# Mutating a minibinder against a HIRAN domain protein

The binder covers a surface made of β-strands and a neighbouring helix on its target, a HIRAN domain-containing protein from Zavarzinia. The strands present aromatic and aliphatic side chains along with an exposed backbone edge, while the helix carries charged residues. The 81-residue minibinder starts with its first strand paired to that edge and a helix lying across the sheet.

Target sequence: MRNVDGSSRQQILTRCRAGDPVELRPEPTNPHDSNAVAVYVSGRQVGYVSRQKAPRILRDIECSRIIFVSVYKVSGGTKEKPSRGIVLYVAVRA

Starting binder: MKKGENVRMEIEDSQLIYDDKKKIIEVKFSDKELVFDLKKKPKISEKPLSPEDKATLKFFLEFLLKYFNHKGFKELLKLLQ

All structures here are computed, and every verdict on binding reflects how a model judges the predicted interface, not a measurement. Each round mutates the parent, meaning the best design so far, and is compared with it.

## Round 1: E5Y

Binder E5 sits in a loop, where it rests against target R93 and forms a salt bridge with it. What happens with tyrosine here?

The variant ranks worse, and the parent stays. Y5 finds no lasting contact with the target. A salt bridge appears elsewhere, between binder E52 and target K73, but apparently does not make up for the lost charge pair.

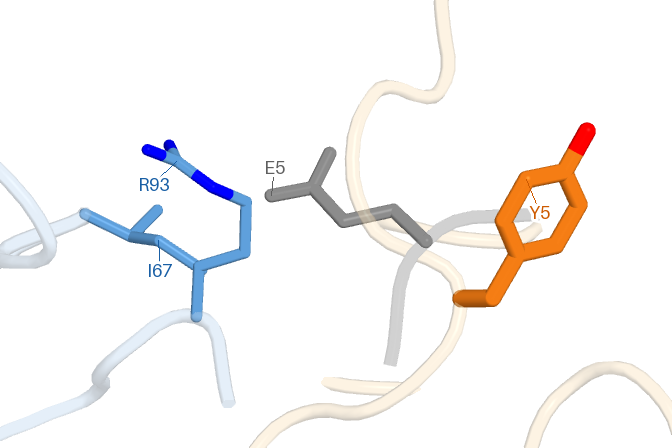
E5Y near target I67 and R93, with the old side chain in gray, the new one in orange and target residues in blue. Each close-up shows one of several predicted models, with close polar atoms joined by dashes; some don't hold up in repeat predictions, and the text doesn't count them.

## Round 2: M9R

M9, in the binder's first strand, lies against target Y89 and A91. How does arginine fare in its place?

It ranks far worse and is dropped. The model can no longer place the binder with confidence. The likely trouble is burying a charge on a largely nonpolar patch.

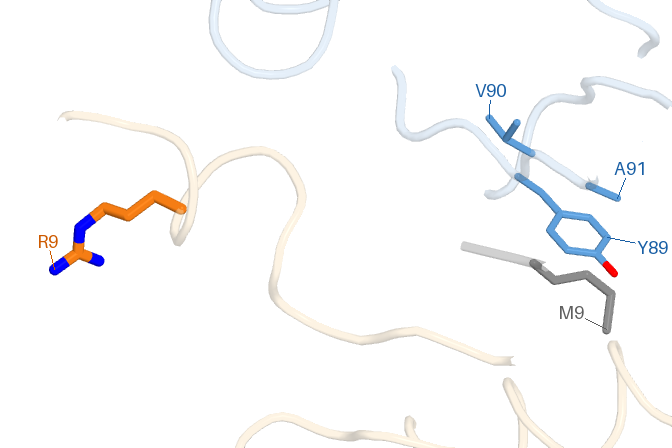
M9R overlaid on the parent's pose, with target Y89, V90 and A91.

## Round 3: E5L, R8E and E10K

Binder E5 pairs with target R93. In the first strand, R8 touches target V92 and hydrogen-bonds to its backbone, while E10 bonds to the backbone of target V90 and forms a salt bridge with target R56. What follows from removing one charge and reversing two?

Together these mutations rank far worse, so none is kept. The backbone bonds survive and E8 takes over pairing with R56, but K10 brings a positive charge close to that arginine, and L5 touches R93 without a salt bridge. This round cannot apportion the blame.

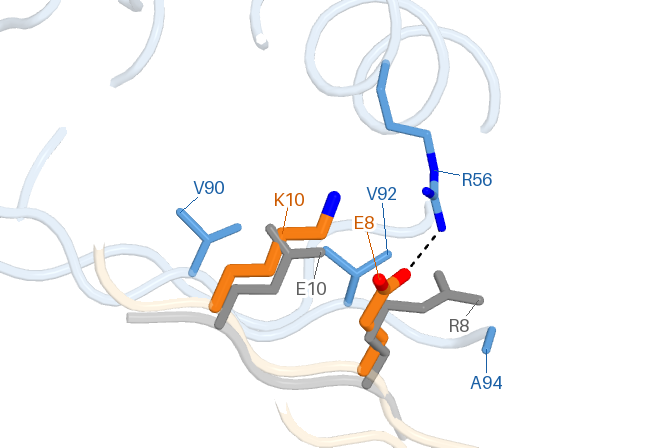
R8E and E10K with target R56, V90, V92 and A94.

## Round 4: Y67R

Y67, on the binder's helix, leans on the target's I67. What does arginine do here?

The design ranks better, and Y67R is carried forward. R67 still touches the isoleucine, but it sits near the like charge of target R93, and binder F63 loses contact with target A91. These contacts do not explain the gain.

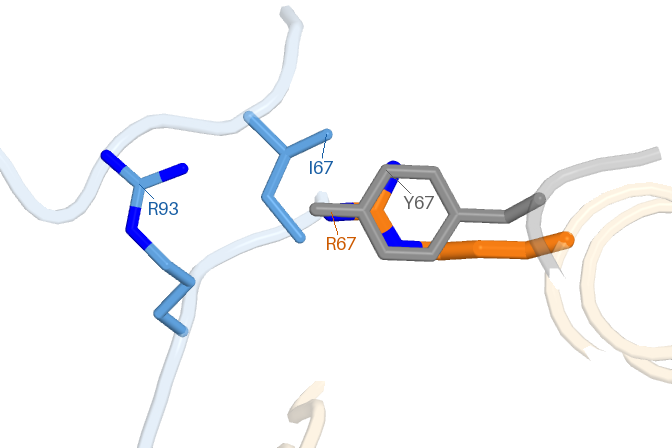
Y67R beside target I67 and R93.

## Round 5: E10K

Binder E10 has its salt bridge to target R56 and its backbone bond to target V90. How does lysine fare as a single mutation?

This variant ranks worse and is set aside. The backbone bond holds, and binder F63 regains target A91, but K10 probably turns an attraction to R56 into a repulsion.

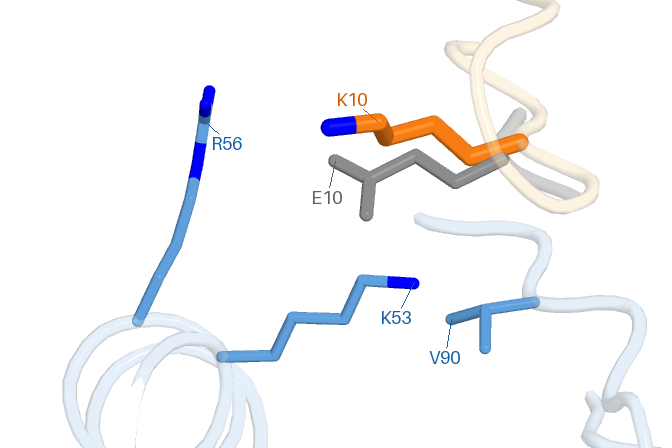
E10K with target K53, R56 and V90.

## Round 6: R67Q

Binder R67 touches target I67 and lies close to target R93. Does neutral glutamine change the ranking?

The two designs rank about the same, so R67 stays. Q67 makes no persistent target contact, and small shifts occur elsewhere, including binder M1 reaching target I67. The earlier gain may owe more to removing tyrosine than to adding arginine.

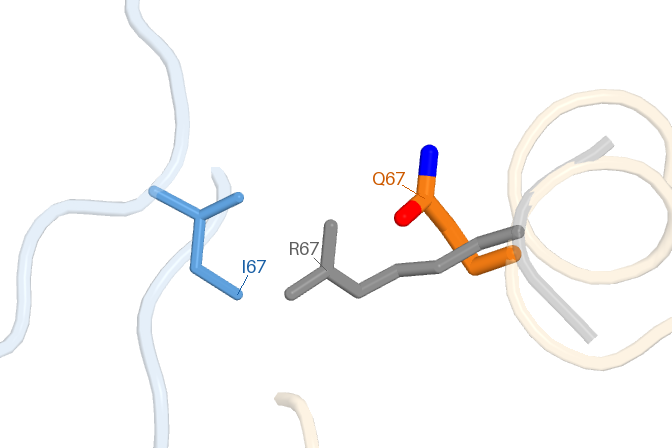
R67Q next to target I67.

## Round 7: Q15E

Q15, in the binder's second strand, has no regular contact with the target. What comes of making it a glutamate?

Q15E ranks better and joins the parent. E15 forms a salt bridge with target R56, plausibly supplying a useful charge match with almost no change in size. Binder R8 now also rests against R56, binder E10 pairs with target K53, and binder F59 gains a hydrogen bond involving backbone with target Y89.

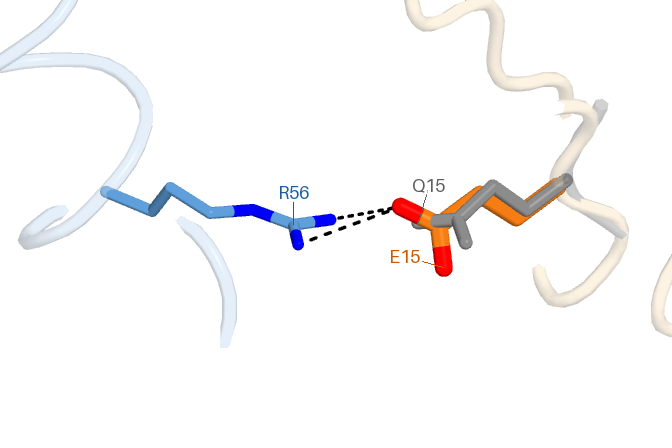
Q15E with target R56.

## Round 8: R8V

In this parent, binder R8 lies along target R56 despite their like charges, forms a salt bridge with target D60, and meets target V92 through both packing and a backbone bond. How does valine, a good strand former, compare?

Valine ranks far worse, and R8 is retained. V8 keeps only the backbone bond, and the salt bridges from binder E10 to target K53 and binder E15 to target R56 also vanish. Arginine's reach and charge seem to matter more than strand preference.

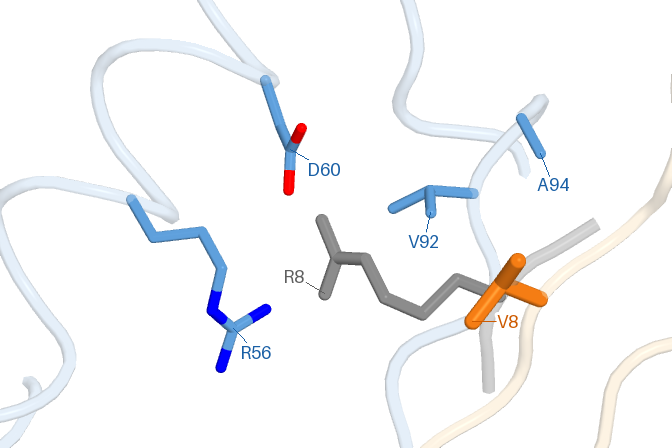
R8V with target R56, D60, V92 and A94.

## Round 9: E10I, E52Y and F59Y

Binder E10 pairs with target K53 and R56 and bonds to the backbone of target V90. On the binder's helix, E52 grazes target K73, while F59 lies against target Y72 and Y89, hydrogen-bonding with the latter. What is the combined effect of an isoleucine and two tyrosines?

The combination ranks better, and all three mutations pass into the parent. I10 keeps the backbone bond and trades the salt bridges for nonpolar contact with V90. Y52 only brushes Y72 and K73, Y59 preserves the phenylalanine's contacts, and binder T56 now meets Y72. Added packing may be the reason, though no single mutation can be credited.

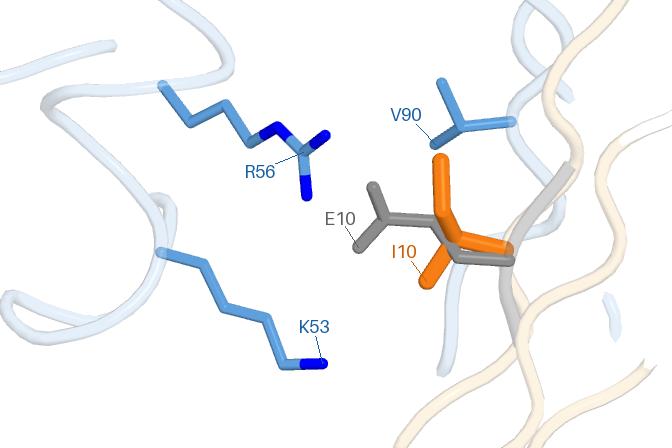
E10I with target K53, R56 and V90.

## Round 10: E12G

Binder E12, in a loop after the first strand, touches target V87 and hydrogen-bonds to target K53 through its backbone. What if the side chain is removed?

The ranking hardly moves, and the parent is unchanged. G12 loses V87 but keeps the bond to K53, suggesting that the backbone does the useful work here.

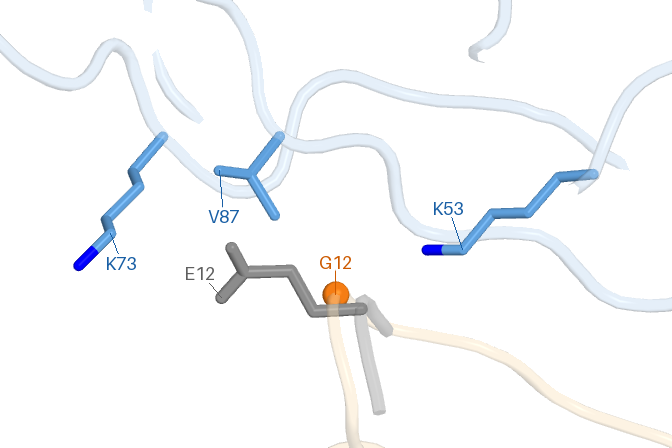
E12G with target K53, K73 and V87.

## Round 11: M9L

Binder M9 now touches target F68, Y89 and A91. How does leucine compare?

It ranks about level, so methionine stays. L9 still meets Y89 and A91 but not F68, and binder T56 slips off target Y72. Given the arginine result, nonpolar character seems more important here than exact shape.

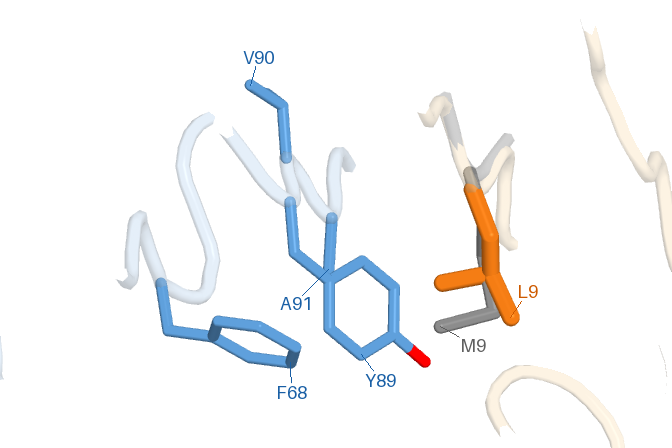
M9L with target F68, Y89, V90 and A91.

## Round 12: I11F, E12M and F63L

Binder I11 sits against target Y72 and Y89, binder E12 meets target K53 and V87, and binder F63 rests on target F68. What happens when all three take new nonpolar side chains?

The result ranks far worse and is discarded, with no reliable bound arrangement predicted. F11 might crowd the target's tyrosines, or L63 might leave a gap, but the mutations cannot be separated.

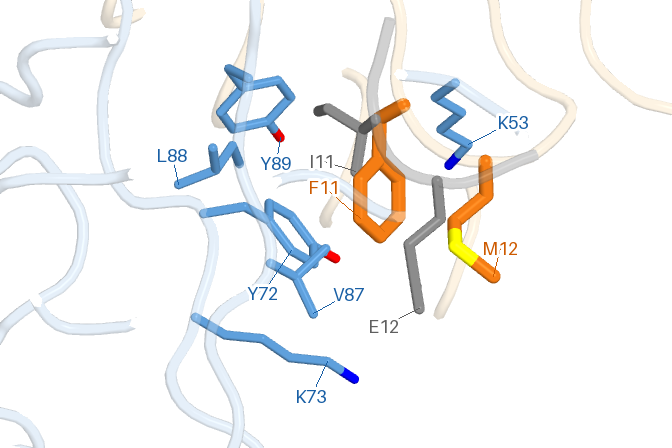
I11F and E12M with target K53, Y72, V87 and Y89.

## Round 13: Y59R

Binder Y59 lies against target Y72 and Y89 and shares a hydrogen bond involving backbone with Y89. How does arginine do among these rings?

Y59R ranks far worse, leaving the parent in place. R59 reaches both tyrosines but loses the hydrogen bond. Binder Y52 moves closer to the target, while binder M9, I10 and T56 lose their packing against target F68, V90 and Y72, respectively. A flexible, charged chain probably fills this site less well than an aromatic ring.

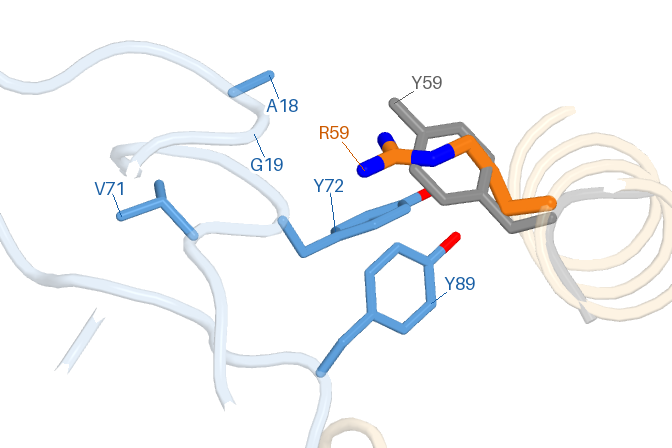
Y59R with target A18, V71, Y72 and Y89.

## Round 14: A55D

A55, on the binder's helix, makes only glancing contact with target Y72. What difference does aspartate make?

The variant ranks much like the parent and is not adopted. D55 hydrogen-bonds to Y72, and binder Y52 settles against the same ring. The new bond may merely replace bonds to water.

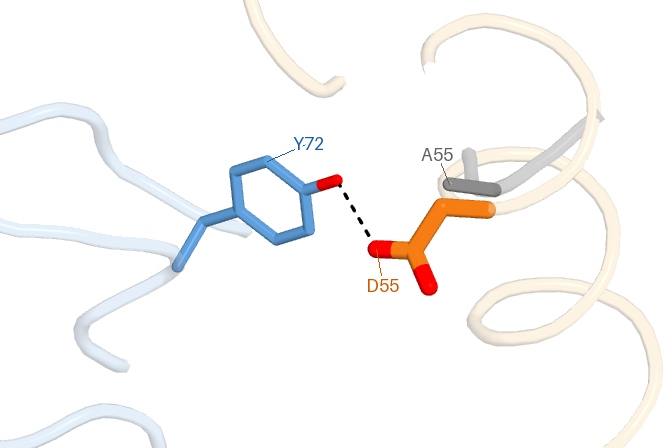
A55D beside target Y72.

## Round 15: F63A

Binder F63 rests on target F68. What follows from trimming it to alanine?

The design ranks far worse, and F63 stays. The prediction no longer settles on a trustworthy complex. Losing the ring probably leaves a hollow at the interface and may also weaken the binder's own core.

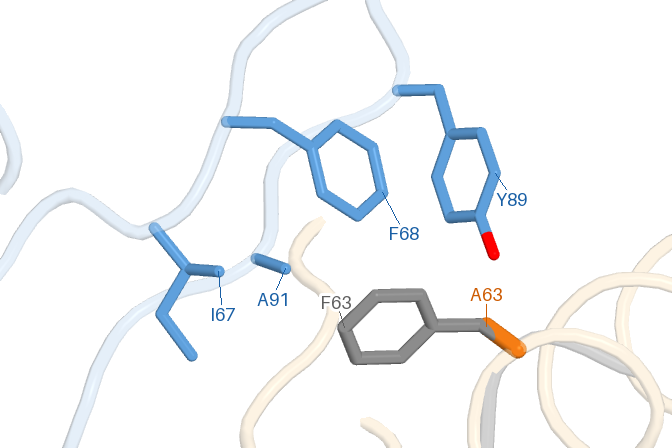
F63A overlaid on the parent's pose, with target I67, F68, Y89 and A91.

## Round 16: R8L

Binder R8 touches target R56 and V92, bonds to the V92 backbone and pairs with target D60. How does leucine fare here?

Leucine ranks far worse and is not kept. L8 preserves both kinds of contact with V92 but loses R56 and D60, while binder I10 and T56 lose their packing against the target. As with valine, the likely cost is the missing long, charged link to the target's helix.

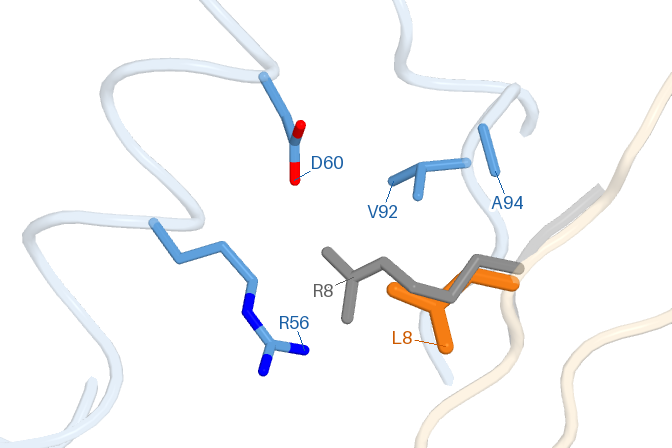
R8L with target R56, D60, V92 and A94.

## The resulting design

The best design carries E10I, Q15E, E52Y, F59Y and Y67R. It ranks far better than the starting binder, and its interface is predicted with confidence.

Final binder: MKKGENVRMIIEDSELIYDDKKKIIEVKFSDKELVFDLKKKPKISEKPLSPYDKATLKYFLEFLLKRFNHKGFKELLKLLQ

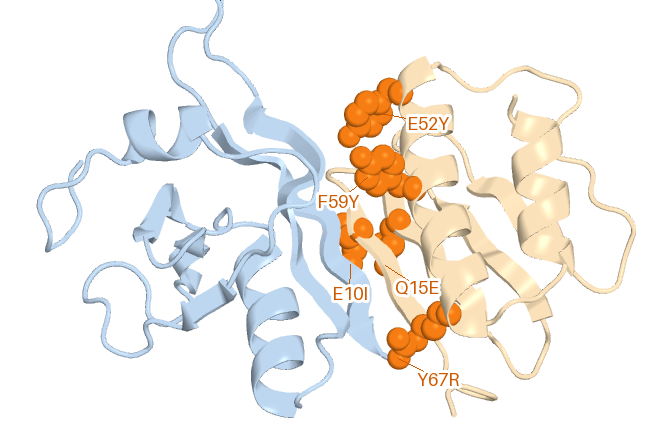
The final complex, with the target in pale blue, the binder in pale orange and side chains that differ from the start as orange spheres.

## What this target wants from a binder

The predictions favor a binder strand that pairs with the target backbone at V90 and V92, backed by nonpolar side chains over target F68, Y72, Y89 and A91. On the binder, that means methionine or leucine at 9, an aromatic ring at 59 and a large residue such as phenylalanine at 63. Binder I11 and F60 also cover this patch, though neither is tested alone.

Around it, the predictions favor matched charges: binder E5 for target R93, binder R8 for target D60 and binder E15 for target R56. Binder position 10 accepts glutamate or, alongside Y52 and Y59, isoleucine. Positions 12 and 55 look tolerant, and 67 does about equally well with arginine or glutamine.

The binder changes to avoid, by these predictions, are arginine at 9 or 59, lysine at 10, tyrosine at 5, valine or leucine at 8, and alanine at 63.